Biochemist: The target is a DUF433 domain-containing protein from the Bacteroidota/Chlorobiota group, with this sequence: MINDYIEVNPRKLGGTPVFRETRIPVYVLFDYLEEGYTVEAFLDQYDIDPDLVYGFMRALRGTFVTEEEIQA

The starting minibinder is: SRAQEELLASLLSREELEDADRAVARAGTLAEQVAEIAKFAAQFTKKLDKSELTDEEDRIAAEILQELSALKKKDPSISQEERLGLFRDLIGR

A model of the two together, with the target as the first chain:
């Protein structure tokens, strides 16, 4: 589930979604990807637990997978 | 704003702010300029992650990060000179 990897807390950056136990906004990952950087470059720059980021990405991908694809 | 400048100055040294200004000002391309702003944003975020902030400071930090995110986009409607000026306004230069 996406909520296993991110949190929304009004006491952390005004409720901006962040990776759990950090103040690193989730949108910053997408800023990097939009600029043509890799996920690895983001991980190196921020010293974040890779399992949070890869787990988030896997969970996000799962929201777009249809049942037909799952049953294949 | 003055609150944003004060928070930045409390978390980053004068040398760190001057280094960021020089790096963004020296960028020869849009891509280089955006990359230098992204580097500064990462540096600031690391300081936030290691700091005890009040609720008001957290809101101010969120504002700063949103402004940096806007400057990190390769938006052709903003020239390199305009982006530099906005970056300098944000960091108090």
């Amino acid at each position: 589930m996406i909520n296993d990897y991110i949190e929304v807390n009004p006491r952390k950056l005004g409720g901006t979604p962040v990776f759990r136990e950090t103040r690193i906004p989730v949108y910053v990952l997408f800023d990097y990807l939009e600029e043509g950087y890799t996920v690895e470059a983001f991980l190196d720059q921020y010293d974040i637990d890779p399992d949070l980021v890869y787990g988030f990405m896997r969970a996000l991908r799962g929201t777009f997978v249809t049942e037909e694809e799952i049953q294949a | 704003s003055r609150a944003q400048e004060e928070l930045l100055a409390s978390l980053l040294s004068r040398e760190e702010l001057e280094d960021a200004d020089r790096a963004v000002a020296r960028a020869g391309t849009l891509a280089e300029q955006v990359a230098e702003i992204a580097k500064f944003a990462a540096q600031f975020t690391k300081k936030l992650d290691k700091s005890e902030l009040t609720d008001e400071e957290d809101r101010i930090a969120a504002e700063i990060l949103q402004e940096l995110s806007a400057l990190k986009k390769k938006d052709p409607s903003i020239s390199q000179e305009e982006r530099l000026g906005l970056f300098r306004d944000l960091i108090g230069r």

Structural biologist: All structures and binding effects here are model predictions, so experiments might show something different.

Biochemist: The first round is A42W. What does the binder's Ala42 touch?

Structural biologist: It sits in helix 3, against the target's Gln45 and Tyr46. The mutation gives a predicted loss, so the starting design stays. Tryptophan adds a hydrogen bond to the target's Tyr32, but backbone hydrogen bonds to its Arg23 and Tyr27 disappear elsewhere. The bulky ring may disturb how the helices sit.

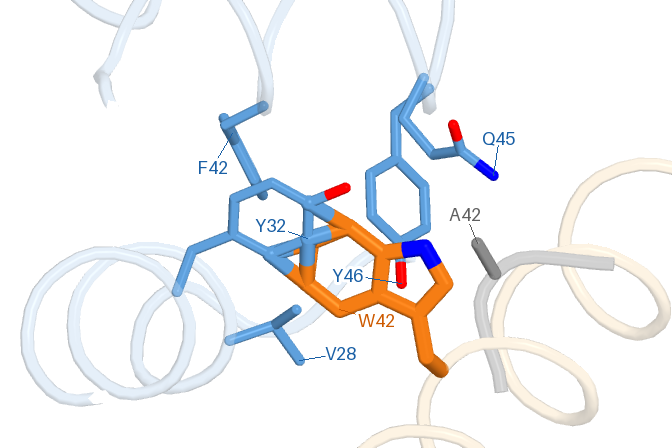
A42W beside the target's Tyr32, Gln45 and Tyr46, with the old side chain gray, the new one orange and target residues blue. These views use one predicted model apiece and draw its polar contacts as dashes; the text counts only contacts that most of the models share.

Biochemist: What about K72R, in helix 4?

Structural biologist: The binder's Lys72 forms a salt bridge with the target's Asp31. Arginine brings a predicted gain, making this the current lead. It packs against the target's Tyr32 instead, while the binder's Asp55 picks up a salt bridge to the target's Arg11. Arginine's flat guanidinium group may suit the aromatic neighbor.

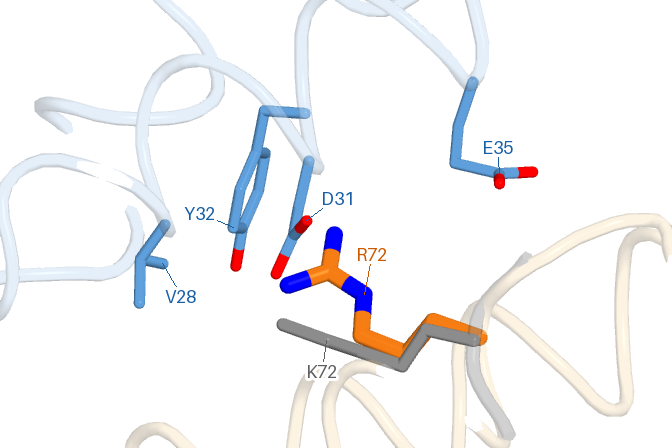
K72R with the target's Asp31, Tyr32 and Glu35.

Biochemist: How does K39L+D58V fare?

Structural biologist: The binder's Lys39 only grazes the target's Gln45. Its Asp58, in helix 4, packs against the target's Lys12, hydrogen-bonds to the Leu13 backbone and pairs with Arg23. The predicted loss is large, and the binder has no reliable placement. Removing the well-connected carboxylate is the likelier cause, though the mutations aren't separated.

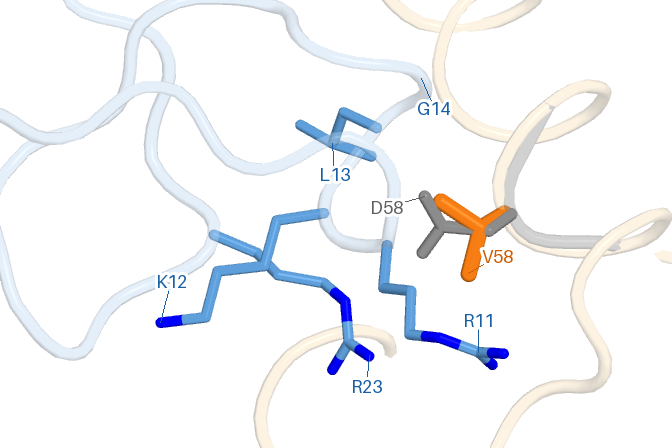
D58V laid onto the earlier pose, near the target's Lys12, Leu13 and Arg23.

Biochemist: And L65F?

Structural biologist: The binder's Leu65, in helix 4, rests on the target's Leu13 and Pro25, and its backbone hydrogen-bonds to Tyr27. Phenylalanine causes a large predicted loss. It keeps those same contacts, so they don't explain the result.

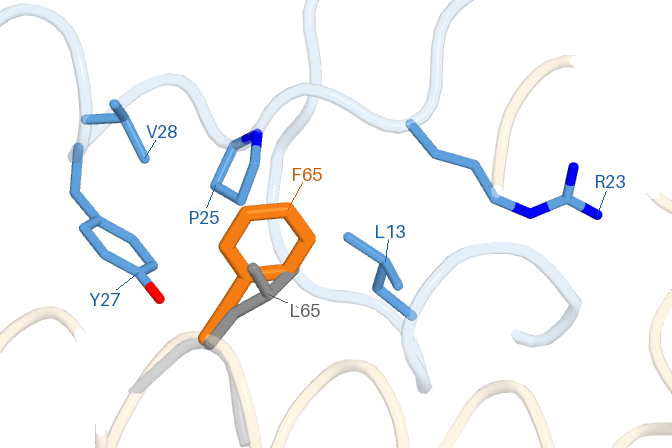
L65F among the target's Leu13, Pro25 and Tyr27.

Biochemist: What happens with L53Y+A62G?

Structural biologist: The binder's loop residue Leu53 brushes the target's Arg23, and its Ala62, in helix 4, packs against the target's Leu13. Predicted binding is essentially unchanged, and the current lead stands. Tyrosine remains peripheral and glycine gives up the packing. New contacts from the binder's Asp55 and Asp58 to the target's Arg11 may compensate.

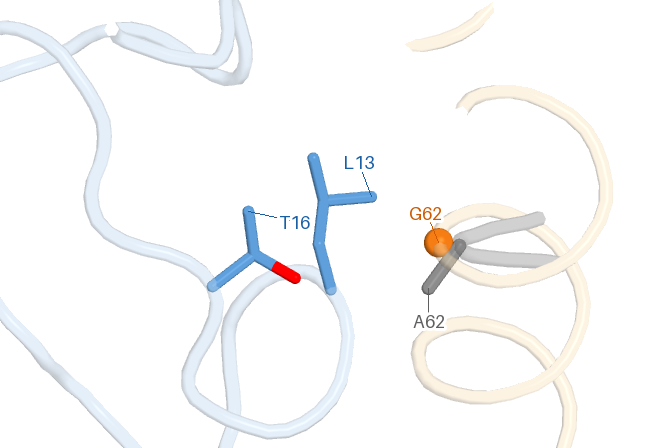
A62G near the target's Leu13 and Thr16.

Biochemist: Next is L48I+A62W.

Structural biologist: The binder's Leu48, in helix 3, hydrogen-bonds through its backbone to the target's Arg23, and Ala62 again starts against the target's Leu13. This pair produces a large predicted loss. Isoleucine swaps the hydrogen bond for packing, and tryptophan spreads over the target's Leu13, Thr16 and Tyr27. The binder shifts, losing backbone bonds to that tyrosine. The ring may wedge the partners apart, but either mutation could contribute.

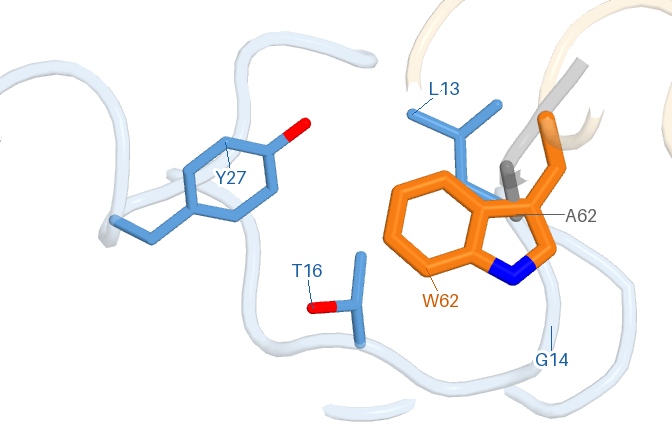
A62W with the target's Leu13, Thr16 and Tyr27.

Biochemist: What does K46R do?

Structural biologist: The binder's Lys46, in helix 3, hydrogen-bonds to the backbone of the target's Gln45. The prediction hardly moves, so lysine stays. Arginine makes the same bond, suggesting that these long, basic side chains serve equally well here.

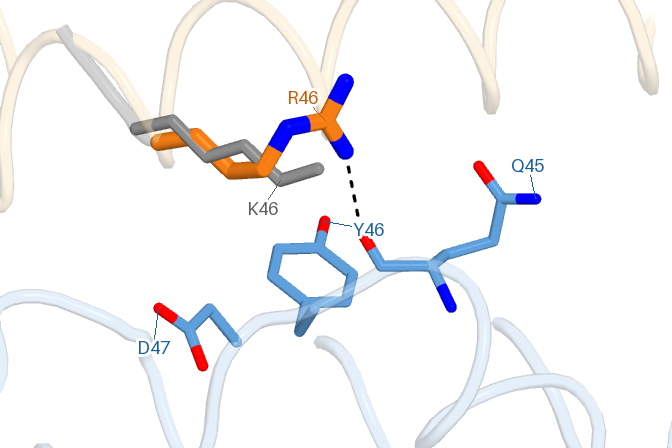
K46R beside the target's Gln45, Tyr46 and Asp47.

Biochemist: And the same exchange at K39R?

Structural biologist: The binder's Lys39, also in helix 3, has only its glancing contact with the target's Gln45. There is no real predicted change, and the mutation isn't kept. Arginine finds no lasting partner, so this position probably contributes little.

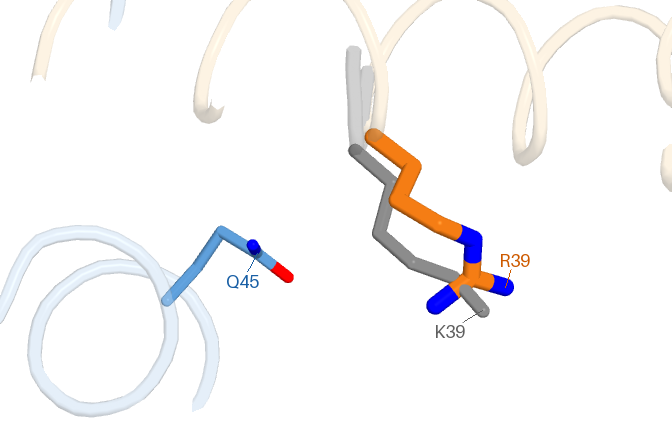
K39R near the target's Gln45.

Biochemist: How about T45K?

Structural biologist: The binder's Thr45, in helix 3, nestles against the target's Ile24 and Tyr46. A large predicted loss follows, with no dependable docking arrangement. A long, charged side chain probably fits poorly where compact threonine meets those largely nonpolar neighbors.

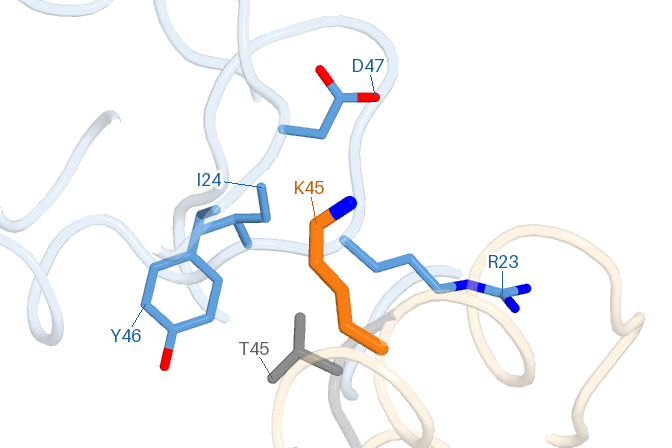
T45K with the target's Arg23, Ile24 and Tyr46.

Biochemist: What comes of D58Y+K73R?

Structural biologist: The binder's Asp58 engages the target's Lys12, Leu13 and Arg23, while its loop residue Lys73 forms salt bridges with the target's Asp31 and Glu34. Together the mutations give a large predicted loss, leaving the binder's placement uncertain. Arginine preserves charge whereas tyrosine removes it, so I suspect position 58, without being able to isolate it.

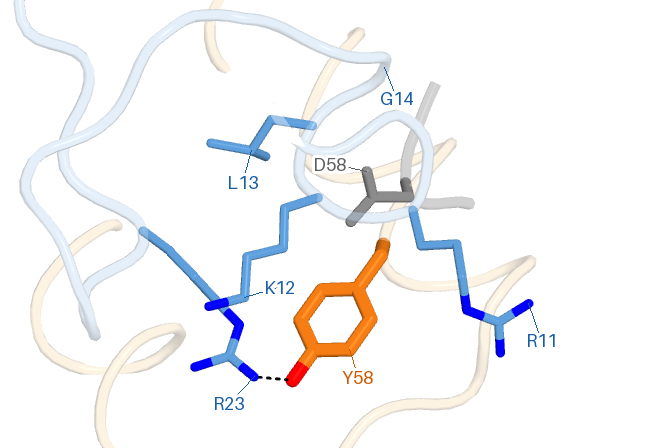
D58Y near the target's Lys12, Leu13 and Arg23.

Biochemist: The next round is A62R.

Structural biologist: The binder's Ala62 offers just a methyl group to the target's Leu13. Here we get a predicted gain, and A62R joins K72R in the current lead. Arginine still packs on that leucine. Elsewhere, the binder's Leu53 settles against the target's Arg23, and its Arg72 pairs with the target's Asp31. A flexible chain may cover the leucine while keeping its charge in water, fitting where rigid tryptophan might not.

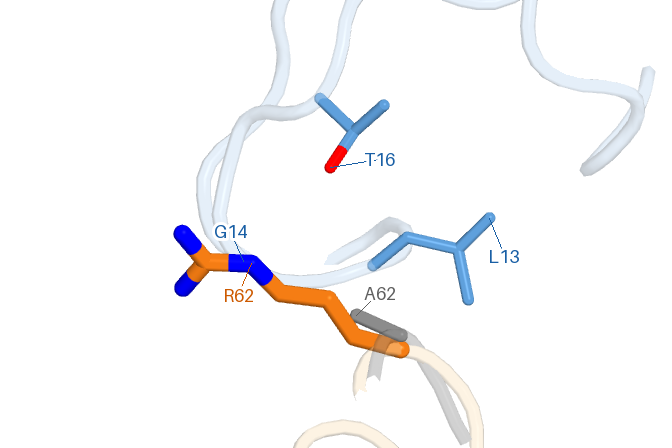
A62R beside the target's Leu13, Gly14 and Thr16.

Biochemist: What about D58N alone?

Structural biologist: In the current lead, the binder's Asp58 packs on the target's Lys12 and Leu13, hydrogen-bonds to the Leu13 and Gly14 backbone, and pairs with Arg23. The result is a large predicted loss. Asparagine still bonds to the target's backbone, at Arg11 and Leu13, but the salt bridge is gone. Since the two side chains are similar in size, the negative charge appears to be what matters.

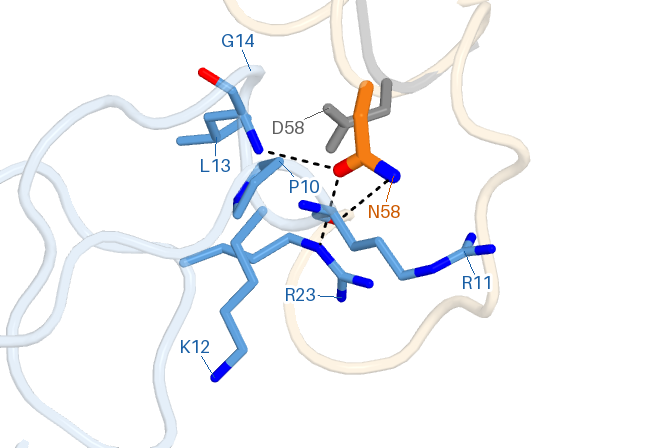
D58N with the target's Arg11, Leu13, Gly14 and Arg23.

Biochemist: And A42G+T45I?

Structural biologist: The binder's Ala42 and Thr45 both touch the target's Tyr46, with the alanine also against Gln45 and the threonine against Ile24. Changing both leads to a large predicted loss. Glycine nearly loses contact, while isoleucine extends to the target's Pro25, which the binder's Leu65 no longer touches. Glycine may weaken the helix, or isoleucine may crowd the site; the pair can't tell us which.

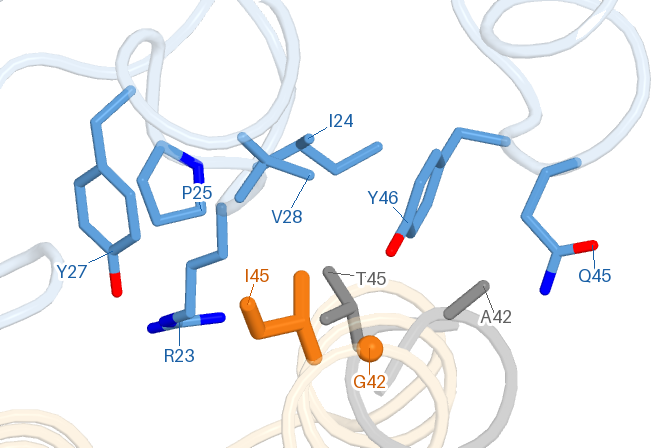
A42G+T45I among the target's Ile24, Pro25, Gln45 and Tyr46.

Biochemist: How does K46N+D58E turn out?

Structural biologist: The binder's Lys46 bonds to the backbone of the target's Gln45, and its Asp58 holds the target's Leu13 loop and Arg23. This is a predicted gain, and both mutations enter the current lead. Asparagine bonds to the backbone of the target's Gln45 and Asp47 and packs against Tyr46 and Asp47. Glutamate keeps the Arg23 salt bridge and Leu13 bond while reaching the target's Arg11. The binder's Lys50 also pairs with the target's Asp47. Richer polar contacts with the acid preserved could explain it, but neither mutation earns the credit alone.

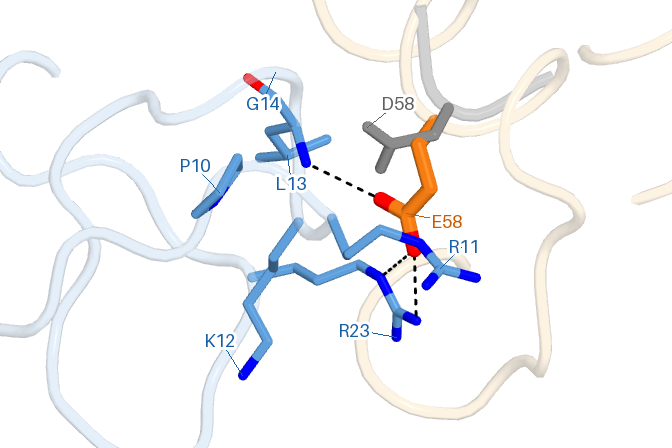
D58E with the target's Arg11, Lys12, Leu13 and Arg23.

Biochemist: What does S51A change?

Structural biologist: The binder's Ser51, in a loop, hydrogen-bonds through its backbone to the target's Arg23. Predicted binding stays about level, and serine is retained. Alanine makes the same bond, which suggests the hydroxyl is dispensable.

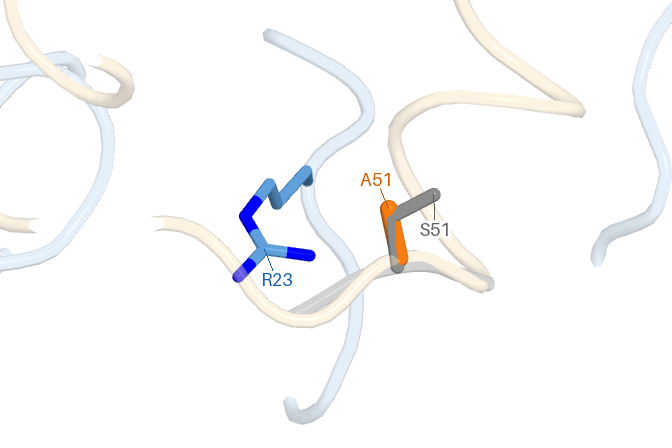
S51A beside the target's Arg23.

Biochemist: Then A42M?

Structural biologist: The binder's Ala42 packs on the target's Gln45 and Tyr46, and now has a backbone hydrogen bond to that tyrosine. Methionine incurs a large predicted loss. It retains the packing but not the bond, and the binder's Asn46 stops packing against the target's Asp47. Taken with tryptophan, this suggests little room for anything bigger than alanine.

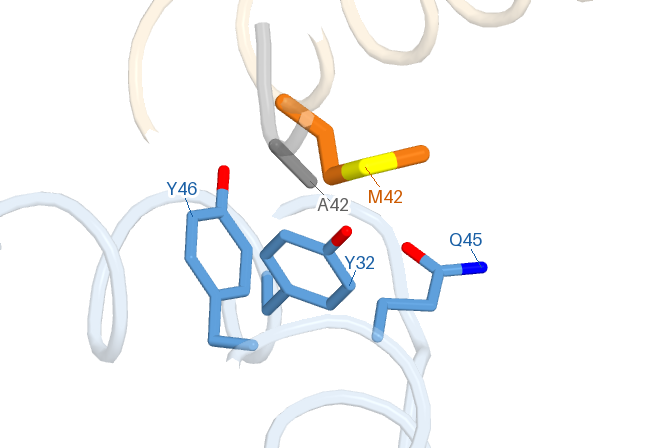
A42M near the target's Tyr32, Gln45 and Tyr46.

Biochemist: What about A38F+S69R?

Structural biologist: The binder's Ala38, in helix 3, scarcely reaches the target's Tyr32, Gln45 and Tyr46. Its Ser69, in helix 4, hydrogen-bonds to the target's Asp31. The pair yields a predicted gain and is carried into the current lead. Phenylalanine packs against the target's Asp31, Tyr32, Glu35 and Tyr37. Arginine lies against the target's Tyr27 and forms a salt bridge with Asp31. Filling spare room and matching charge both plausibly help, although their shares are unknown.

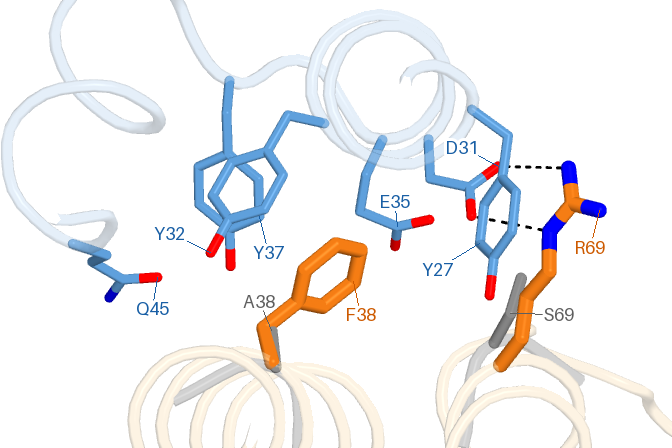
A38F+S69R with the target's Tyr27, Asp31, Tyr32, Glu35 and Tyr37.

Biochemist: And N46H+L53M?

Structural biologist: The binder's Asn46 bonds to the target's backbone at Gln45 and Asp47, and its Leu53 packs against the target's Arg23. The outcome is a predicted loss. Methionine preserves the packing, but histidine only skims the target's Asp47, which also loses its salt bridge with the binder's Lys50. That makes histidine the likelier cause, though it isn't isolated.

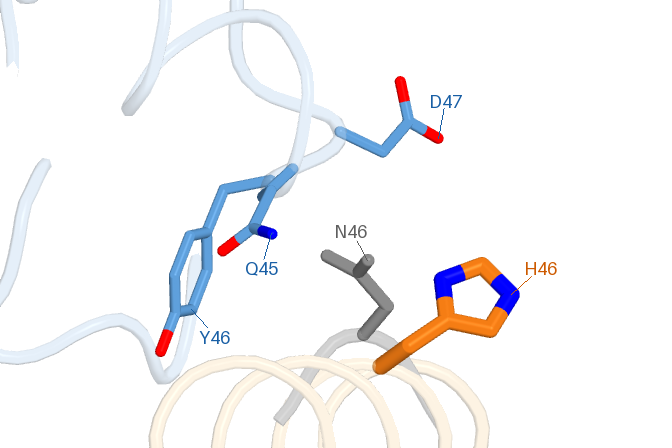
N46H beside the target's Gln45, Tyr46 and Asp47.

Biochemist: What happens with L53Y+E58I?

Structural biologist: The binder's Leu53 and Glu58 both meet the target's Arg23, by packing and a salt bridge respectively. The glutamate also contacts the target's Arg11 and Leu13 backbone. The predicted loss is large, with no trustworthy pose. L53Y appeared earlier in a neutral pair, so losing the acid is the more probable cause.

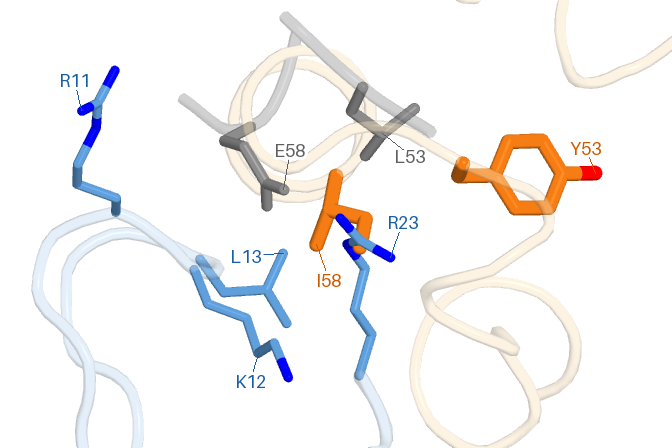
L53Y+E58I laid onto the earlier pose, near the target's Arg11, Leu13 and Arg23.

Biochemist: Which design comes out best overall?

Structural biologist: The one carrying A38F+K46N+D58E+A62R+S69R+K72R, a large predicted gain over the start, with a confidently modelled interface. Its sequence is: SRAQEELLASLLSREELEDADRAVARAGTLAEQVAEIFKFAAQFTNKLDKSELTDEEERIAREILQELRALRKKDPSISQEERLGLFRDLIGR

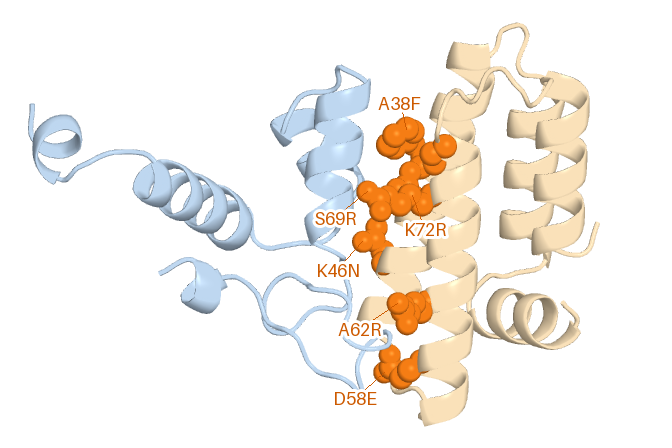
The final complex, with the target pale blue, the binder pale orange and side chains that differ from the start as orange spheres.

Biochemist: So what does this target want from a binder?

Structural biologist: The predictions favor an acid at binder position 58, pairing with the target's Arg23 and bonding to its Leu13 backbone. The binder's backbone at 48 and 51 also holds that arginine.

Along binder helix 3, they favor small Ala42 and compact Thr45 against the target's Tyr46. Asn46 suits the target's backbone around Asp47, and aromatic Phe38 suits the space by the target's Tyr32 and Tyr37, though each arrived with another mutation. Along helix 4, they favor Leu65 and flexible Arg62 over the target's Leu13, with arginines at 69 and 72 facing its acidic Asp31.

They argue against removing the charge at binder position 58, enlarging 42, or placing lysine at 45 or phenylalanine at 65. Tryptophan at 62 and histidine at 46 also look unfavorable, on the weaker evidence of paired mutations.